Mutating a minibinder against a YopX domain protein

The starting design is a 70-residue minibinder with three helices. Its first and third helices provide most of the contact with the target, a YopX domain-containing protein from Bacteroidales, while the second helps to cover a surface loop. The target sequence shown may be just one domain of that protein.

Target: MKIESIKFKAKRLDGKGWAIGDLLHSYENGAIIVPIEGGGAFSVDPSTVCQFTGLKDCKGNELYEHDVIKNYPFIPSEIVWSEELSGYYLTYANGKIYEKPLGHYLSLGKFIAVGNKFDKEK

Starting design: QSATRWYVRYHSLEEAEQAMKYTRREINRLKKELAEAEPGSEEAKEIKAKIEFLEAMYRALQDAKEVLQQ

This is the structural model for those sequences.
């Protein structure tokens, strides 16, 4: 595992979107993300913490846990962590996971990130 | 519910059905190509991988269609 693959994103408590960087569980009431580029720290909603998968979509966007990706004309799919299989997988609409790991499908299709489970409806 | 709001981007059962028709047609075409390819060749392996990928995509469309009908 490369050190640059160890990072997280989460929704800022101030409502100003996502913070991306190092995750700290260092205080009792929540979580903090410290961006690698510096500039301070952000209090975040711990229920929205998403780990970087180590993989990118076909446009080079970094893919995180619970990101939704789409390969036209097919159905969008959410990326989930499988505790049983210890890996990232795509999901069907009914919640079942695809047979093979995320990277397998990324190598065969042109997927693009279109959102995340925790994005609000604007 | 495991269904996400992202499935509504198809807007109708007709759109899911059209994508399923396209996908089935491509799978059938690739199966014919596979039958003509030399067994064990790199070409045959590539065609098999495309078929398996499209079969997974077809199942995802099928599942989404069932959710849209509920």
């Amino acid at each position: 595992m490369k050190i640059e693959s160890i990072k997280f994103k989460a929704k800022r408590l101030d409502g100003k979107g996502w913070a991306i960087g190092d995750l700290l569980h260092s205080y009792e009431n929540g979580a903090i993300i410290v961006p690698i580029e510096g500039g301070g720290a952000f209090s975040v909603d711990p229920s929205t913490v998403c780990q970087f998968t180590g993989l990118k979509d076909c446009k080079g966007n970094e893919l995180y846990e619970h990101d939704v990706i789409k390969n036209y004309p097919f159905i969008p799919s959410e990326i989930v962590w499988s505790e049983e299989l210890s890996g990232y997988y795509l999901t069907y609409a009914n919640g079942k996971i695809y047979e093979k790991p995320l990277g397998h499908y990324l190598s065969l299709g042109k997927f693009i990130a279109v959102g995340n489970k925790f994005d609000k409806e604007k | 519910q495991s269904a996400t709001r992202w499935y509504v981007r198809y807007h109708s059962l007709e759109e899911a059905e059209q994508a399923m028709k396209y996908t089935r047609r491509e799978i059938n075409r690739l199966k014919k190509e596979l039958a003509e390819a030399e067994p064990g060749s790199e070409e045959a392996k590539e065609i098999k991988a495309k078929i398996e990928f499209l079969e997974a995509m077809y199942r995802a469309l099928q599942d989404a269609k069932e959710v849209l009908q509920q």

The binder's Tyr22, Thr23, Leu54, Met57 and Leu61 gather around the target's Pro73–Ile75 loop segment. Trp6 and Tyr10 of the binder lie against the target's Pro76, with Trp6 also covering nearby strand residues, and the third helix runs from the target's Leu108 to its Ala93. All structures and binding outcomes here are computed, not measured. Each variant is compared with the baseline, the best design up to that point, which at first is the starting design.

What does F53Y do? The binder's Phe53, in the third helix, rests against the target's Tyr105, Leu108, Gly109 and Phe111. Predicted affinity falls sharply, and the variant has no reliable modelled pose. Tyrosine adds only a hydroxyl, so a reasonable inference is that this largely nonpolar patch lacks the room or the hydrogen-bond partner for it.

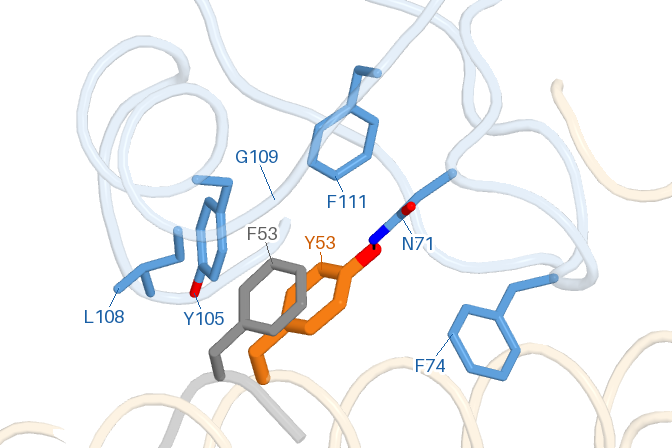
F53Y is shown with the old side chain in gray, the new one in orange and target residues, including Tyr105, Leu108, Gly109 and Phe111, in blue. Throughout, dashed lines are the polar contacts of just the one model drawn; the text follows the consensus of the predictions, so the two can differ.

How does Y7R/A60I fare? In the binder's first helix, Tyr7 touches the target's Ile75 and Ala93 and hydrogen-bonds to the Ala93 backbone, while Ala60 in the third helix meets the target's Tyr92. The result is a large predicted loss, with no dependable placement on the target. Arginine brings a charge beside nonpolar residues and isoleucine adds bulk at a close contact, so either could be responsible.

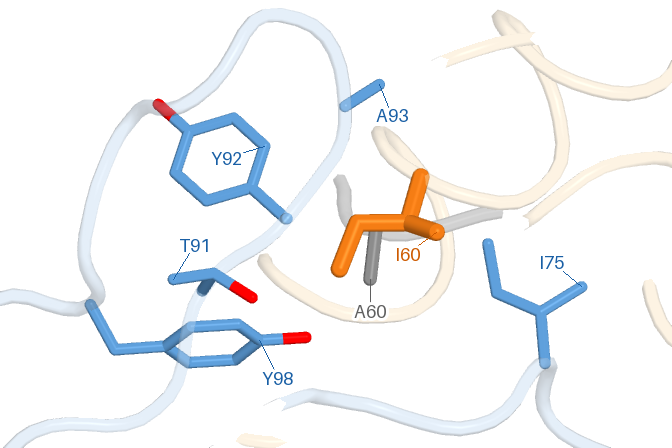
A60I is shown near the target's Ile75, Tyr92, Ala93 and Tyr98.

What follows from M57I? Met57, midway along the binder's third helix, contacts the target's Phe74, Tyr98 and Phe111. This mutation is expected to hurt badly, and it leaves the binding pose uncertain. Both side chains are hydrophobic, which points to shape: flexible methionine can thread between aromatic rings, whereas isoleucine is shorter and branches next to the backbone.

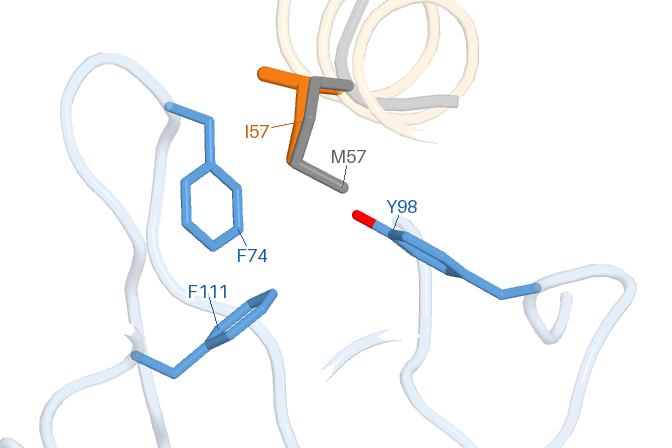
M57I is shown beside the target's Phe74, Tyr98 and Phe111.

And what of M57N/V67Y? The binder's Met57 sits among those same three rings, and Val67, near the end of its third helix, touches the target's Ala93. The modelled interface deteriorates severely, and no convincing pose emerges. A short, polar asparagine seems a poor match for an aromatic pocket, although the larger side chain at position 67 may also contribute.

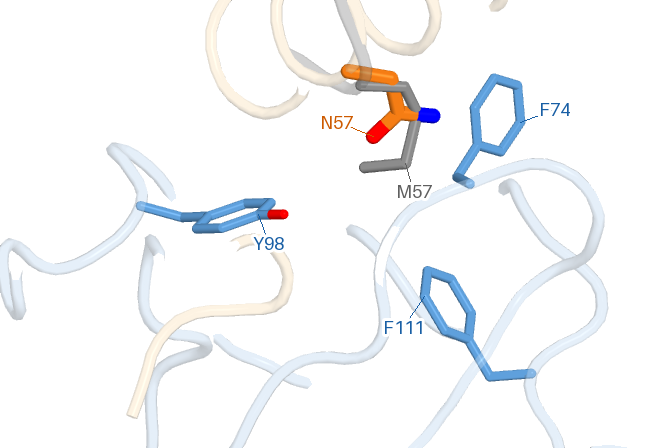
M57N is shown near the target's Phe74, Tyr98 and Phe111, with the variant overlaid on the earlier design's pose.

Where does A49I lead? Ala49, in the binder's third helix, only grazes the target's Leu108. Predicted affinity drops steeply, and the binder cannot be placed with confidence. So faint a contact does not explain the loss, though a side chain branched at its first carbon might sit awkwardly in this stretch of helix.

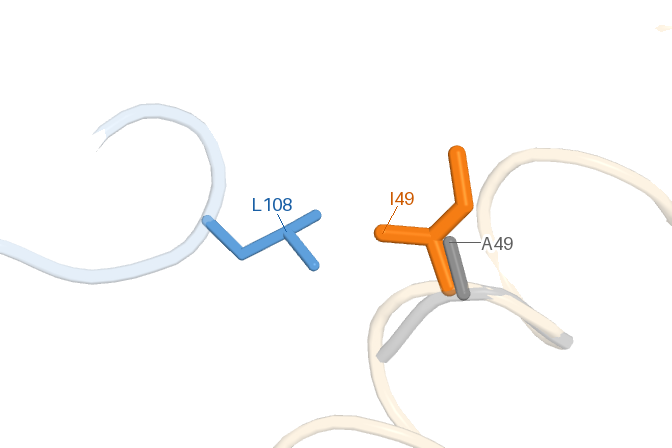
A49I is shown by the target's Leu108, with the variant superimposed on the earlier design's pose.

What is the effect of A49G/R59N? The binder's Ala49 is just within reach of the target's Leu108, and Arg59, farther along the same helix, leans on the target's Tyr92. A large loss is predicted, without a trustworthy pose. Glycine and asparagine both favor helices less than the residues they replace, and asparagine has less reach toward the ring, but the two effects cannot be separated.

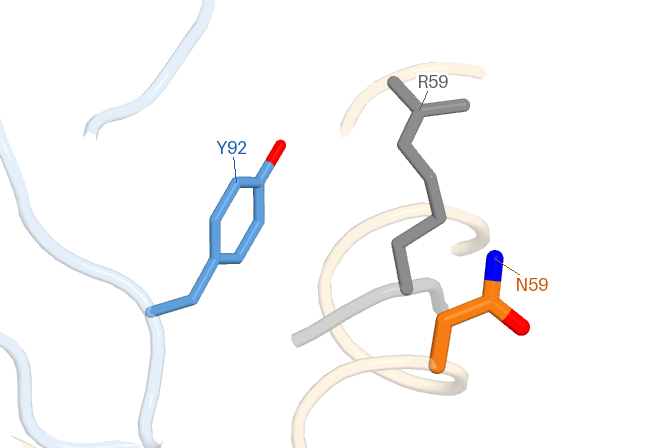
R59N is shown next to the target's Tyr92.

How does Y7F/D63V compare? The binder's Tyr7 contacts the target's Ile75 and Ala93, with a hydrogen bond to the Ala93 backbone. Asp63, in the binder's third helix, touches the target's Tyr92, Ala93 and Asn94, hydrogen-bonding to the backbone of the last two and to the Asn94 side chain. Predicted affinity rises, and this variant becomes the baseline. Phe7 keeps the Ile75 contact and Val63 lies against Tyr92 and Asn94, while those hydrogen bonds disappear and the binder's Phe53 loses touch with the target's Tyr105. Burying polar groups means stripping away their water, and the old bonds may not have repaid that cost. Neither mutation can be credited alone.

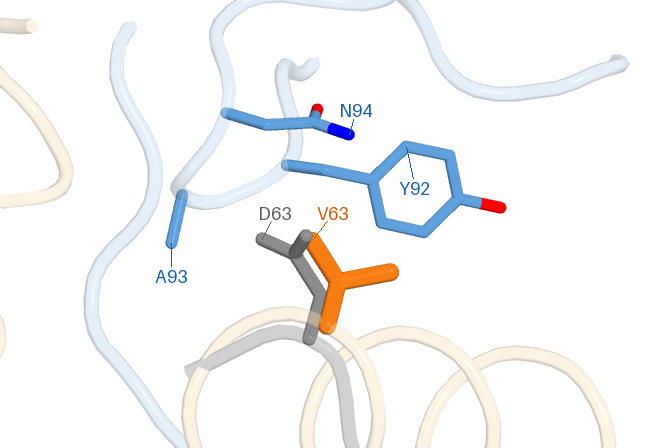
D63V is shown with the target's Tyr92, Ala93 and Asn94.

What happens with E52K/L61F? In the baseline's third helix, Glu52 forms a salt bridge with the target's Lys100 and a hydrogen bond with its His104, and Leu61 contacts its Phe74 and Ile75. The pair is expected to hurt greatly. Lys52 finds no stable partner, and although Phe61 keeps both neighbors, the binder's Ala64 loses the target's Ile75 and its Tyr10 loses Val114. Repulsion from Lys100 and crowding at the target loop are both plausible causes.

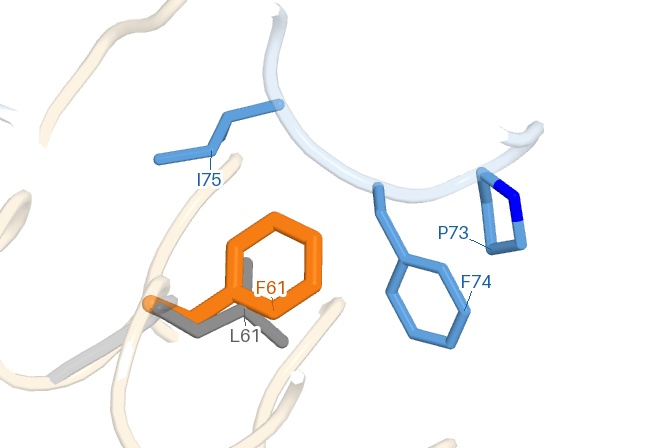
L61F is shown against the target's Pro73, Phe74 and Ile75.

What does E52D bring? It shortens the binder side chain that pairs with the target's Lys100 and His104 while keeping its charge. Predicted affinity is essentially unchanged, and the baseline stays. Asp52 holds neither partner steadily, and the binder's Phe53 regains the target's Tyr105. The salt bridge therefore appears dispensable, and its loss alone is unlikely to account for the previous result.

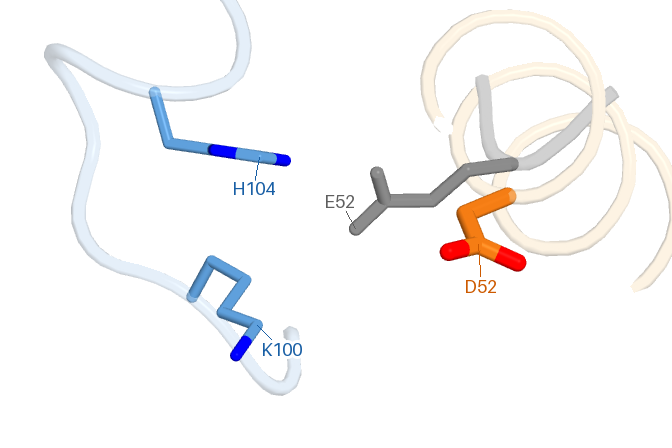
E52D is shown with the target's Lys100 and His104.

How does H11W/F53T turn out? His11, in the loop after the binder's first helix, touches the target's Ile75, and the baseline's Phe53 contacts the target's Asn71, Leu108, Gly109 and Phe111. The modelled interface deteriorates. Trp11 reaches both Phe74 and Ile75, but Thr53 makes only a hydrogen bond to the Leu108 backbone. The pose shifts, drawing the start of the binder's first helix toward the target's Tyr92 and Lys117 while Trp6 and Phe7 lose contacts. Losing a large hydrophobic anchor could explain this, as could the bulk of the tryptophan.

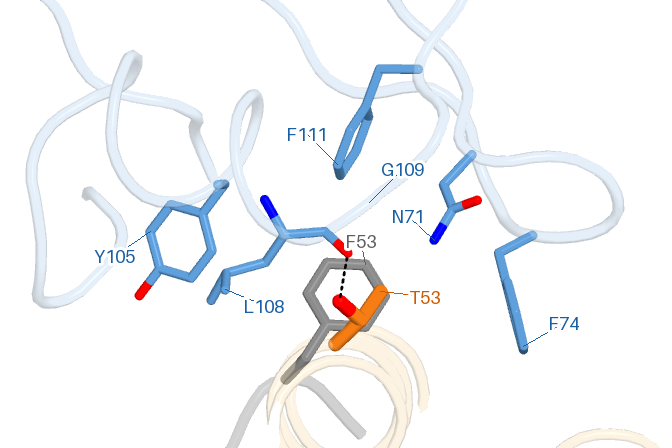
F53T is shown among target residues including Asn71, Leu108, Gly109 and Phe111.

What comes of A49W/F53L? The binder's Ala49 brushes the target's Leu108, and Phe53, one turn away, covers that residue along with Asn71, Gly109 and Phe111. The prediction shows little change, so the baseline is retained. Trp49 now rests on Leu108, and Leu53 keeps all the ring's contacts except Asn71, though the binder's Leu61 and Ala64 slip off the target's Ile75. Leucine seems an adequate nonpolar substitute, at least with tryptophan beside it. Tolerance of tryptophan here also suggests that size alone was not the trouble with A49I.

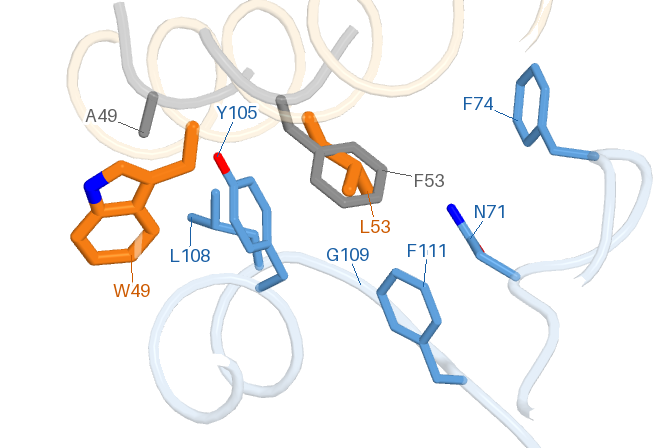
F53L and A49W are shown near target residues including Leu108, Gly109 and Phe111.

How does T23F/L61F perform? Thr23, in the binder's second helix, touches the target's Phe74, and Leu61 touches both Phe74 and Ile75. This is a predicted loss. The new rings keep those partners, but the binder's Met57 moves from Phe74 to the target's Asn71, His11 trades Ile75 for Phe74, and Tyr10 leaves Pro76. Two added rings may overfill the space around the loop. Both variants containing L61F lose predicted affinity, though neither tests it alone.

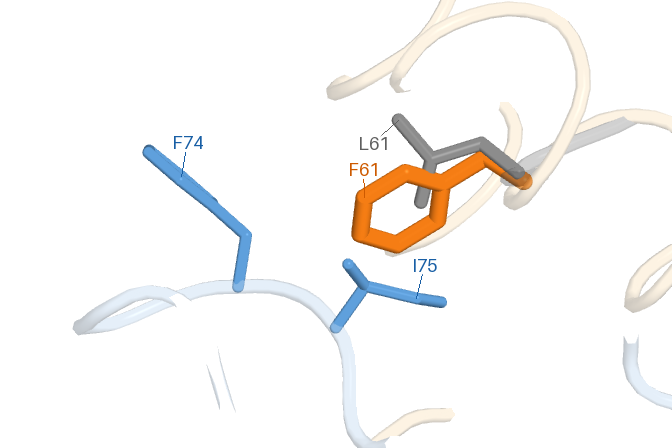
L61F is shown beside the target's Phe74 and Ile75.

What does Y10F/V63E do to the baseline? Tyr10, in the binder's first helix, lies on the target's Pro76 and Val114, and the binder's Val63 lies on Tyr92 and Asn94. Predicted affinity falls a long way, and no pose is well supported. Returning an acid to position 63 may bring back a cost of burying charge, but the missing hydroxyl at position 10 could matter too.

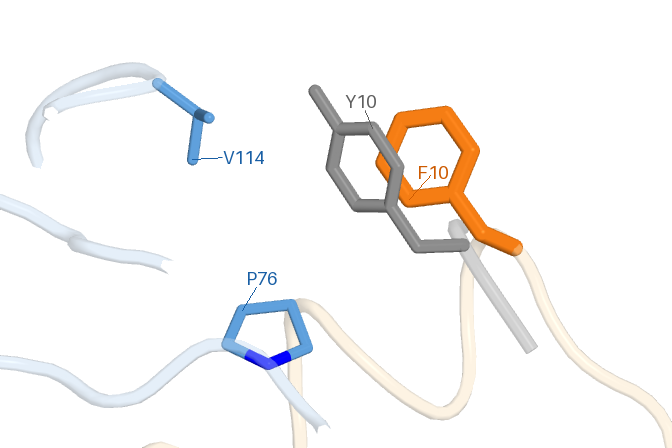
Y10F is shown near the target's Pro76 and Val114, with the variant placed on the earlier design's pose.

What about Y10V/A60H? The binder's Tyr10 spans the target's Pro76 and Val114, while the baseline's Ala60 sits against the target's Ile75, Tyr92 and Tyr98. The outcome is a heavy predicted loss. Val10 has no lasting contact with the target. His60 keeps alanine's neighbors, reaches Ser77 and hydrogen-bonds to Tyr98 and the Ala93 backbone. Those additions may fail to offset the lost tyrosine, or histidine may itself be too large and polar for the spot.

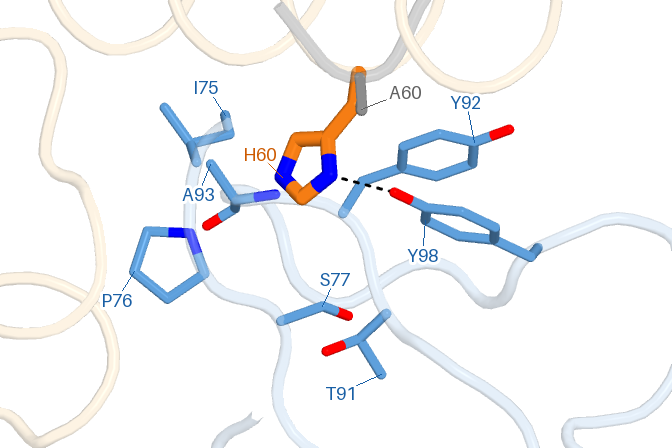
A60H is shown among target residues including Ile75, Ser77, Tyr92, Ala93 and Tyr98.

How does Q1S affect the interface? Gln1, at the binder's N-terminus, makes only glancing contact with the target's Ala93 and Gly95. Predicted affinity holds about level, and the mutation is not carried forward. Ser1 hydrogen-bonds to the Ala93 backbone, while the binder's Tyr10 loses the target's Val114. A bond at a chain end, which is usually mobile and exposed to water, probably adds little.

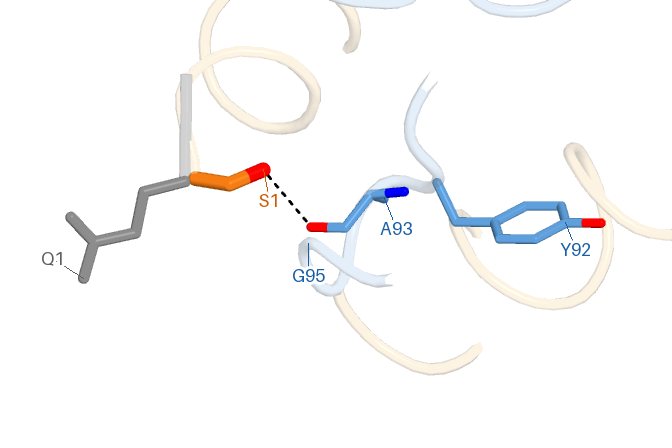
Q1S is shown near the target's Tyr92, Ala93 and Gly95.

What is the result of A60G? It removes the binder's methyl group that meets the target's Ile75, Tyr92 and Tyr98. The modelled interface improves, and the variant becomes the baseline. Gly60 makes only faint contact with those residues, but elsewhere the binder's Ala19 gains the target's Pro73, and Phe53 and Ala56 gain Tyr105. Glycine usually costs some helix stability, yet here it may let the helix settle more snugly. That reading agrees with the predicted losses for variants carrying isoleucine or histidine at this position.

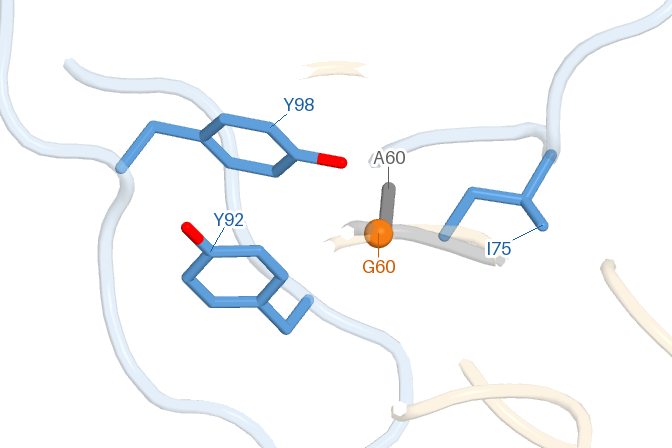
A60G is shown with the target's Ile75, Tyr92 and Tyr98.

How does F7M/R9L play out? In the binder's first helix, Phe7 contacts the target's Ile75, and Arg9 scarcely reaches its Glu121. There is no appreciable predicted change, and the baseline stands. Met7 touches Ala93 in place of Ile75, Leu9 stays marginal, and the binder's Thr4 loses a hydrogen bond to the Ala93 backbone. Position 7 appears to accept more than one nonpolar side chain, and the charge at position 9 seems to contribute little.

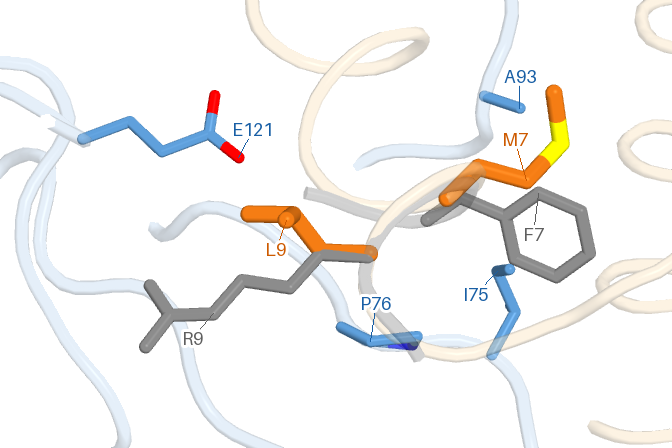
F7M and R9L are shown with the target's Ile75, Pro76, Ala93 and Glu121.

The best design overall is Y7F/A60G/D63V, which has a confidently modelled interface and higher predicted affinity than the start.

Final design: QSATRWFVRYHSLEEAEQAMKYTRREINRLKKELAEAEPGSEEAKEIKAKIEFLEAMYRGLQVAKEVLQQ

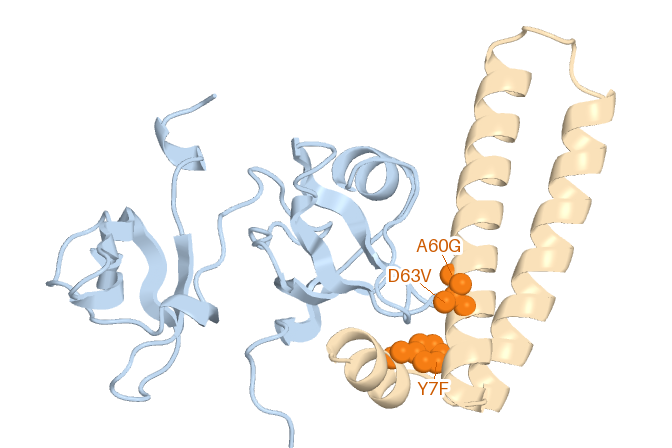
The final complex is shown with the target in pale blue, the binder in pale orange and side chains that differ from the start as orange spheres.

For this target, the predictions favor a mostly nonpolar binder face that wraps the Pro73–Pro76 loop and the aromatic residues near it. The clearest preferences lie in the binder's third helix: phenylalanine, or perhaps leucine, at position 53 against the target's Leu108, Gly109 and Phe111; flexible methionine at 57 beside its Phe74 and Tyr98; and glycine at 60, where space seems tight. Paired mutations give more tentative support to leucine at 61, valine at 63, a nonpolar residue at 7 and tyrosine at 10. The binder's Trp6 also covers the target's Val68, Val114 and Gly115, though no variant tests it.

The predictions argue against a hydroxyl at binder position 53 and isoleucine at 49 or 57. Less firmly, they discourage bulk at 60, extra rings around the target's Phe74, and charge at binder positions 7 and 63. Hydrogen bonds and salt bridges at the rim appear to count for less than a close nonpolar fit.